Interviewer: What is the target?

Designer: Dephospho-CoA kinase from Acholeplasmataceae, possibly just one domain of it. The enzyme completes the synthesis of coenzyme A.

Interviewer: The target sequence is MVIGITGSIASGKTKVANYLKSLGYKVLSADEENTKVLHDPDVALEIKNKVSADVVVNGKVDKKLLGELVFNNPEALEKLTSITHPLIYFNLKAQIPSEGLTFIEVPLLIETNFIELVDKIMVIAIDLKTQIKRLRKRNQISEEEAKKLISLQMSSEEKAKYGNYVIDNSRCFYYTKKQIKKVLKEIGG

The starting minibinder, 66 residues long, is QPDPDFSFFTPTMRAARALQQLRAALAEVGDGDEEKREELRKEFEEGMQLLLEMFRQYIKEEEDAQ

This is the structural model for those sequences.
Amino acid sequence: MVIGITGSIASGKTKVANYLKSLGYKVLSADEENTKVLHDPDVALEIKNKVSADVVVNGKVDKKLLGELVFNNPEALEKLTSITHPLIYFNLKAQIPSEGLTFIEVPLLIETNFIELVDKIMVIAIDLKTQIKRLRKRNQISEEEAKKLISLQMSSEEKAKYGNYVIDNSRCFYYTKKQIKKVLKEIGG
Amino acid sequence: QPDPDFSFFTPTMRAARALQQLRAALAEVGDGDEEKREELRKEFEEGMQLLLEMFRQYIKEEEDAQ
């Protein structure tokens, strides 16, 4: 069985994924696969040829230069994701065992074709007030800027409607762990 | 320590989703309301600059952790 872990910006989904790893579960990460893909010399060559030569230095992708490009250039963003997302998808799929429980951590799981990899969805939910507070502390931005970042994706409340399991991470992590342990018992039972 | 929730992959997925939403909104408005289309593009560009600033913070944190 494959369970996708997702959540809105600042929901703390990665902290949940790390907790599951600490309990001994197999947890795959789309972010970790993206790092491997960007370090692949064949991928670096494709990015150089199809996206921009300027972001590849000594045969390696420079993440800083790549970020400056893609956040300012929608065409470059599309070219990059057209190379990397299929590879990330394939790498995740290849790592799923035929038997047992596997978790896959994916940002924007519900909104993308990565949802095809999972049997069930675990949504890490956060109330809007806590979400804004975490973003303002984390990034030292205004409430209006935090709301803008939140608006770039499906709201946490809306994501929760897609969840087979909903974990509220608005409070201290002790309560989050309690909810996770209950879900794990239901899966095993 | 750098927060992987703000790593390169996550902001680029958000950017890609925002671009899809911009194109859908532009298609719904159509060519007849250039003022509304320009507002939508400006909102998209503002969102991209916020994502870029978050990414810049992540890169700095990653460099500082080395």

Where does it sit?

Designer: Its opening loop and two helices lie against target helices and loops, meeting nonpolar residues such as Ile9, Phe71 and Leu108 and charged ones such as Lys13 and Arg138. All structures and binding effects here are model predictions, so experiments might show something different.

Interviewer: With that binder as the parent sequence, what does Phe44→Asn do?

Designer: Phe44, in the binder's second helix, rests against target Pro74. The replacement is predicted to weaken binding sharply, leaving no reliable pose. A small polar amide probably cannot supply the ring's packing.

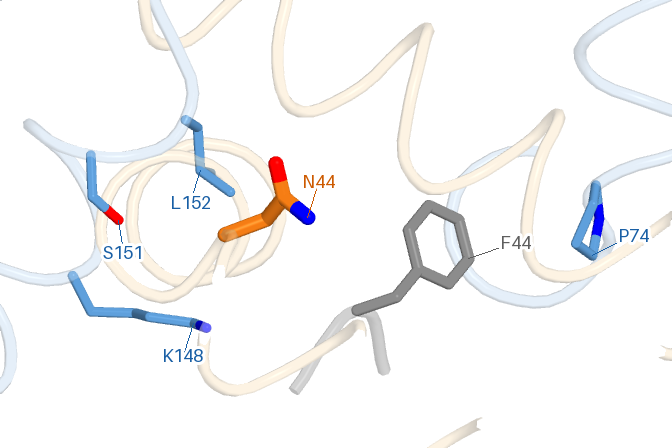
Phe44→Asn overlaid on the parent's pose near target Pro74 and Lys148, with the old side chain gray, the new orange and target residues blue. Only one of the repeated predictions is pictured each time, with dashes for its possible hydrogen bonds; the text follows the consensus of the predictions, so the two can differ.

Interviewer: And Glu63→Pro?

Designer: Binder Glu63 only grazes target Lys64. This candidate comes out far behind in the prediction, and its placement is uncertain. So faint a contact explains little, but proline may disrupt the second helix.

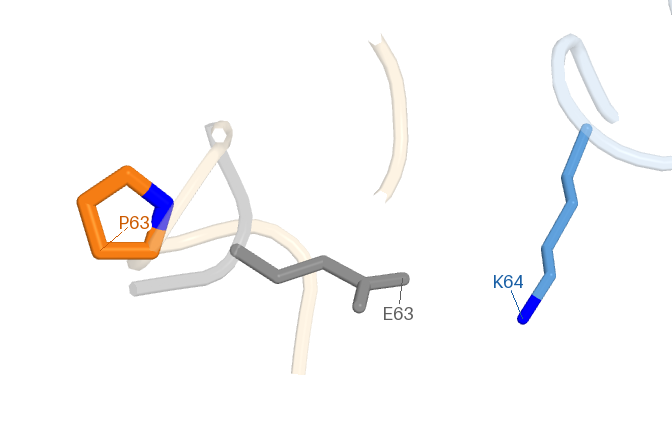
Glu63→Pro overlaid on the parent's pose beside target Lys64.

Interviewer: What about Asp5→Ser/Met54→Leu?

Designer: Asp5, in the binder's loop, forms a salt bridge with target Lys13 and a hydrogen bond to Thr14, though it lies near the like-charged Glu105. Binder Met54 packs against target Ile9 and Leu149. The pair underperforms badly in silico, without a dependable pose. Losing the salt bridge could be responsible, but the replacements cannot be separated here.

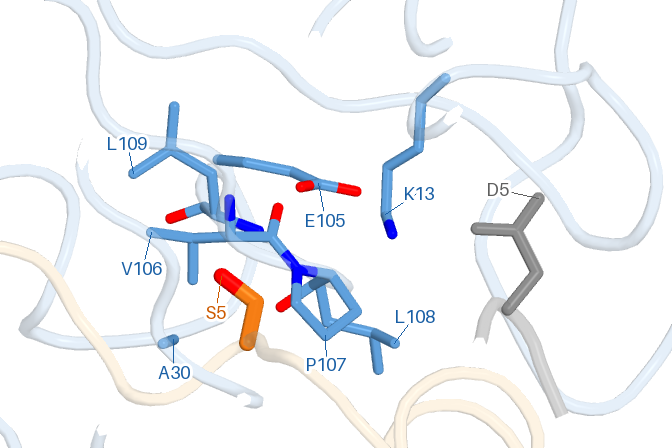
Asp5→Ser overlaid on the parent's pose near target Lys13 and Glu105.

Interviewer: How does Phe6→Tyr fare?

Designer: Phe6, also in the binder's loop, lies against target Ile9, Leu135 and Arg138. Predicted binding is essentially unchanged. Tyrosine keeps those partners, so its hydroxyl seems tolerated but unrewarded. The parent sequence stays.

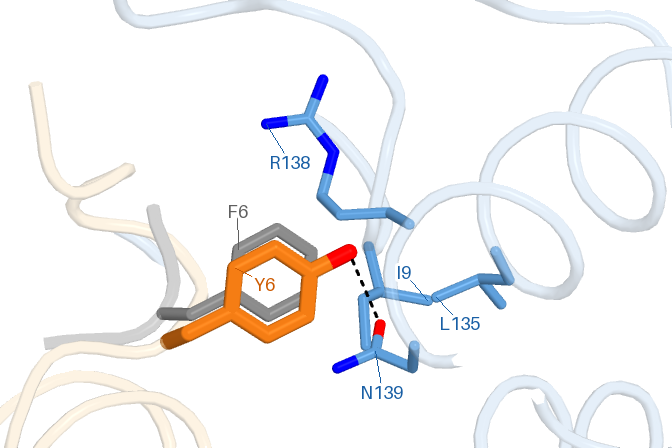
Phe6→Tyr among target Ile9, Leu135 and Arg138.

Interviewer: And Ala18→Val/Glu46→Leu?

Designer: Binder Ala18, in the first helix, brushes target Leu152, while Glu46, in the second, brushes target Lys148. Together the replacements are predicted to weaken binding greatly, and no trustworthy pose emerges. Those marginal contacts do not explain it.

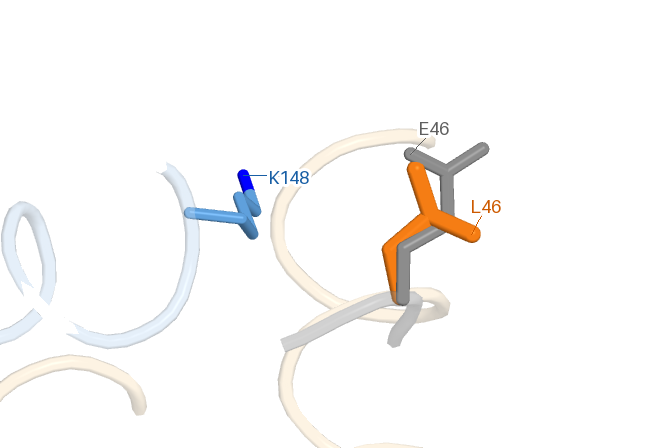
Glu46→Leu overlaid on the parent's pose beside target Lys148.

Interviewer: What happens with Thr12→Lys/Phe44→Tyr?

Designer: Binder Thr12 sits against target Phe71, and Phe44 against target Pro74. In the prediction this candidate comes out far behind, with no settled placement. Lysine may suit that nonpolar patch poorly, or position 44 may dislike polar groups, which would also fit the asparagine result.

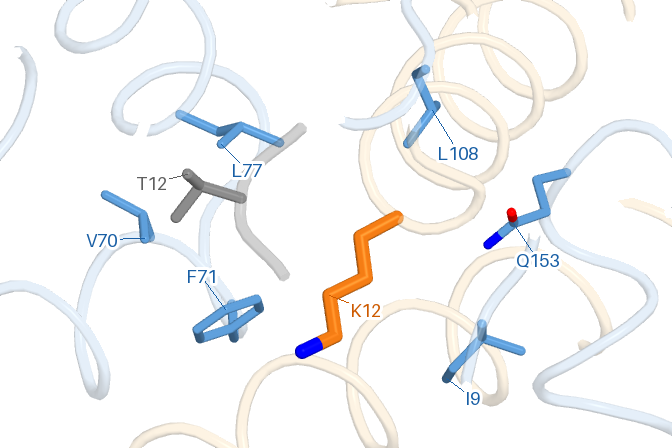
Thr12→Lys overlaid on the parent's pose near target Val70, Phe71 and Leu77.

Interviewer: What about Arg14→Met?

Designer: Arg14, in the binder's first helix, leans on target Ile9. Methionine outperforms it in silico. It keeps Ile9 and adds Leu108 and Leu152, so a flexible, uncharged chain probably suits this greasy patch better. Binder Arg17 also gains a hydrogen bond to the target's Leu152 backbone and contact with Gln153, while binder Gln57 loses its bond to the target's Asn139 backbone. This becomes the parent sequence.

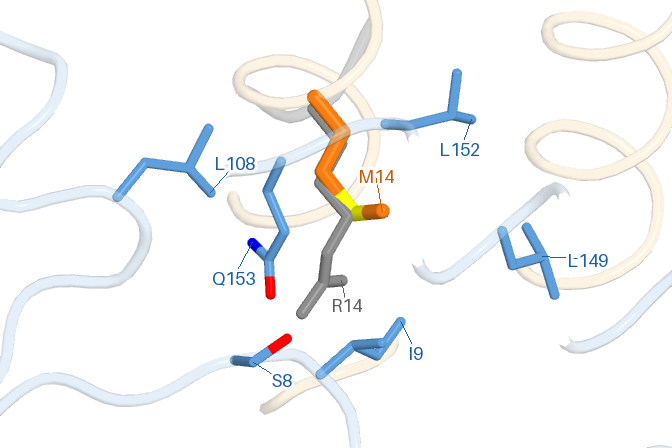
Arg14→Met among target Ile9, Leu108 and Leu152.

Interviewer: And Phe9→Tyr?

Designer: Binder Phe9 nestles among target Ala30, Asp31, Asn34, His85, Ile88, Pro107 and Phe114. The candidate comes out level in the prediction and is not kept. Tyrosine loses His85 and Phe114 but retains the rest, suggesting either ring fits.

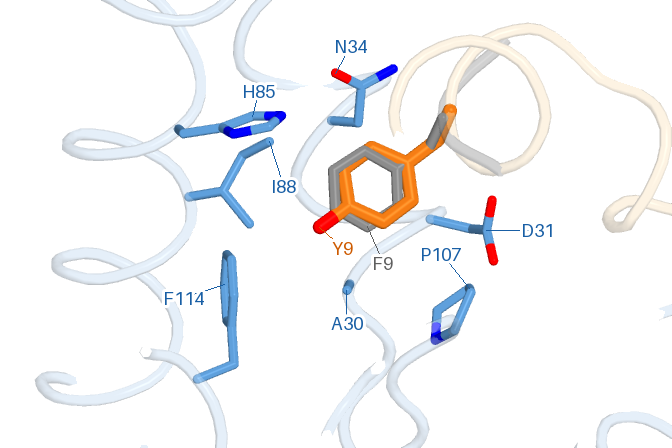
Phe9→Tyr with target Asn34, His85, Ile88, Pro107 and Phe114.

Interviewer: How about Gly47→Ser/Met48→Glu?

Designer: In the binder's second helix, Gly47 skims target Lys148 and Leu152, and Met48 skims target Phe71. The pair is predicted to weaken binding substantially. Serine packs against Leu152 and glutamate hydrogen-bonds to target Asn72, yet binder Met13 and Ala15 lose target Pro107 and Leu77, respectively. Added bulk at 47 or charge at 48 may shift the helices.

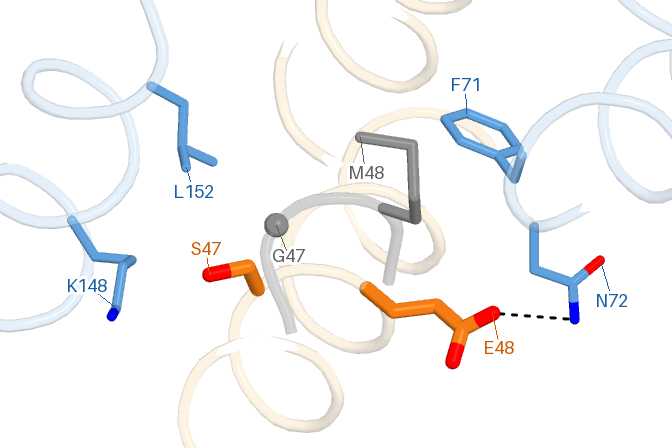
Gly47→Ser/Met48→Glu near target Phe71, Asn72, Lys148 and Leu152.

Interviewer: And Met48→His alone?

Designer: Again, the methionine has only light contact with target Phe71. The candidate underperforms in silico. Histidine just reaches target Phe71 and Leu77, and binder Gln49 loses its hydrogen bond to target Asn72. Taken with the glutamate candidate, this suggests position 48 prefers a nonpolar chain.

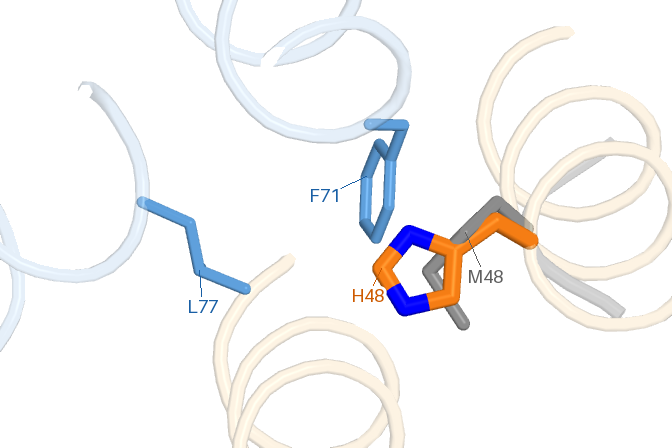
Met48→His beside target Phe71 and Leu77.

Interviewer: What does Met13→Tyr do?

Designer: Met13, in the binder's first helix, fits against target Pro107, Leu108, Thr112 and Phe114. Tyrosine comes out behind in the prediction. It hydrogen-bonds to target His85 but gives up Pro107 and Leu108, so the new bond apparently does not repay the lost nonpolar packing.

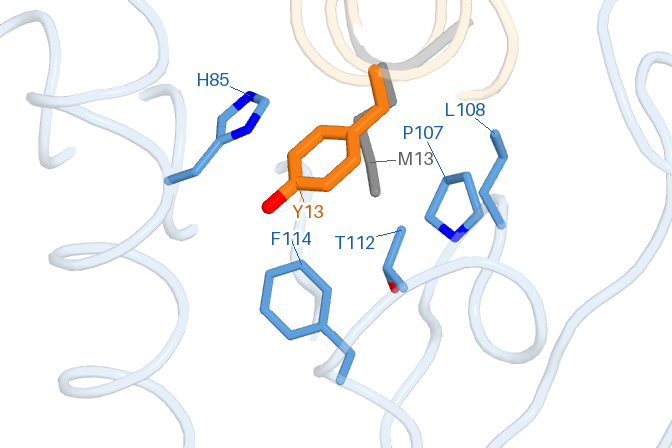
Met13→Tyr among target His85, Pro107, Leu108, Thr112 and Phe114.

Interviewer: And Leu50→Asn?

Designer: Binder Leu50 lies across target Glu145, Lys148 and Leu149. Predicted binding hardly moves, so the parent sequence stands. Asparagine retains only Leu149. Target Lys148 trades a backbone hydrogen bond with binder Glu43 for a salt bridge with binder Glu46, which may compensate.

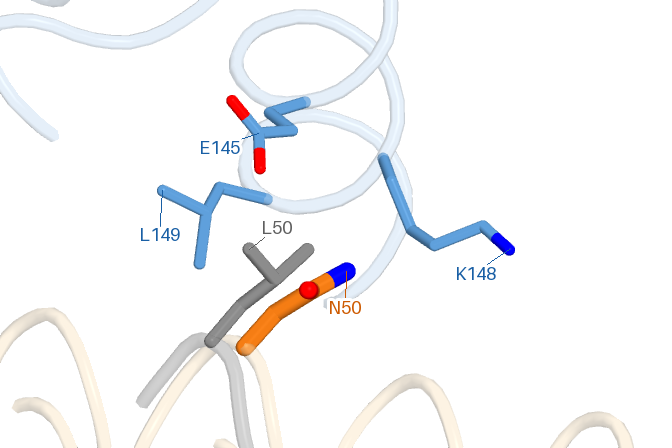
Leu50→Asn beside target Glu145, Lys148 and Leu149.

Interviewer: What about Met54→Leu/Arg56→Tyr?

Designer: Binder Met54 touches target Ile9 and Leu149, and Arg56 forms a salt bridge with target Glu68. The candidate performs about the same in silico and is set aside. Leucine swaps Ile9 for Asn139, while tyrosine packs against Lys64 and Glu68 and hydrogen-bonds to the latter. Since leucine is tolerated here, Asp5→Ser looks the likelier cause of the earlier drop, though that remains an inference.

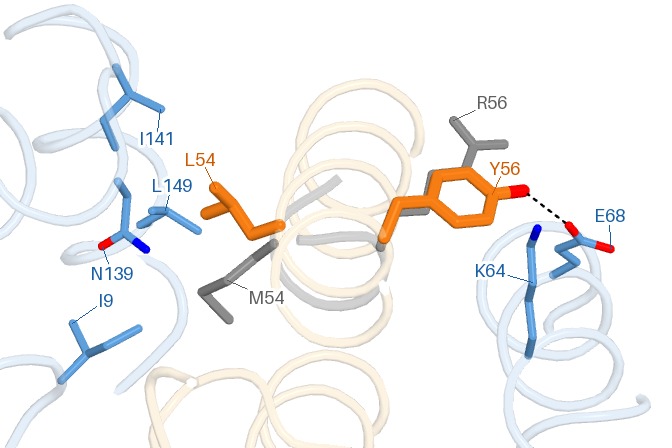
Met54→Leu/Arg56→Tyr with target Lys64, Glu68, Asn139 and Leu149.

Interviewer: How does Phe8→Leu/Arg17→Tyr fare?

Designer: Both are in the binder's first helix. Phe8 contacts target Leu38, Leu66, Val70 and Leu80. Arg17 lies along target Leu108, Glu111 and Gln153 and hydrogen-bonds to the Leu152 backbone. The pair is predicted to strengthen binding. Leucine keeps only Leu66, while tyrosine retains arginine's packing partners and now packs against Leu152 instead of bonding to it. Binder Asp5 gains a hydrogen bond to the target's Ala10 backbone, and binder Asp3 a salt bridge with target Arg138. The new ring or a reseated loop could help, but neither replacement can be credited alone. Both enter the parent sequence.

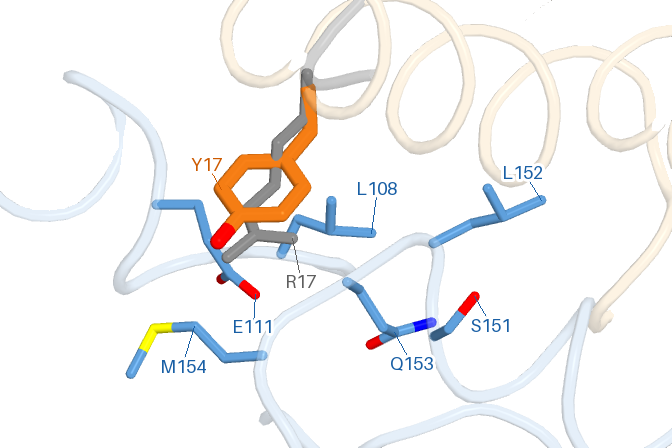
Arg17→Tyr among target Leu108, Glu111, Leu152 and Gln153.

Interviewer: And Pro11→Leu/Tyr58→Ser?

Designer: Binder Pro11 rests on target Phe71, and Tyr58 scarcely reaches target Lys63. The prediction shows no clear change, so neither is adopted. Leucine preserves the Phe71 contact and serine has no stable partner, suggesting the tyrosine contributes little.

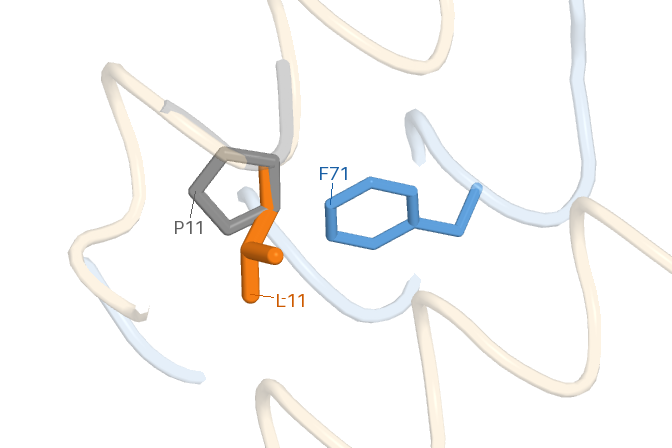
Pro11→Leu beside target Phe71.

Interviewer: Which design is best overall?

Designer: The one carrying Phe8→Leu/Arg14→Met/Arg17→Tyr. It comes out far ahead of the start in the prediction, with a confidently modelled interface.

Its sequence is QPDPDFSLFTPTMMAAYALQQLRAALAEVGDGDEEKREELRKEFEEGMQLLLEMFRQYIKEEEDAQ

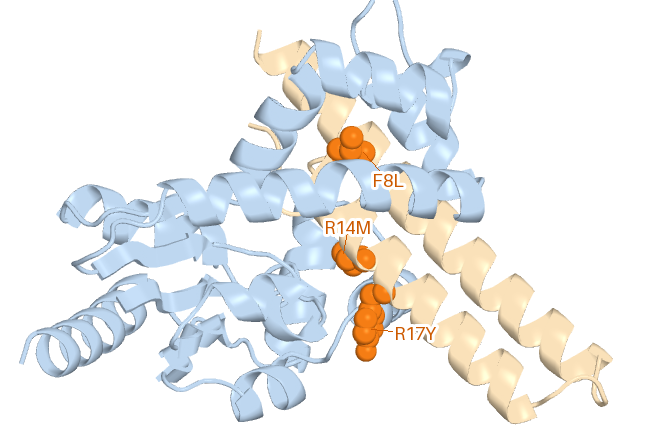
The final complex, with the target pale blue, the binder pale orange and the replaced side chains as orange spheres.

Interviewer: What does this target want from a binder?

Designer: The predictions favor nonpolar packing from the first helix: an aromatic ring at binder position 9 near target Ile88 and Pro107, methionine at 13 against Pro107 and Leu108, and methionine at 14 against Ile9, Leu108 and Leu152. Tyrosine at 17 is favored together with leucine at 8.

In the binder's loop, they favor an aromatic ring at 6 and probably an acid at 5, facing target Lys13. In its second helix, they favor keeping Phe44 against target Pro74 and Met48 near target Phe71, where binder Leu51, Leu52 and Phe55 also pack. Binder positions 11, 50, 54, 56 and 58 appear more forgiving.

They disfavor proline at 63, polar replacements at 44 or 48, and giving up nonpolar packing for a hydrogen bond at 13.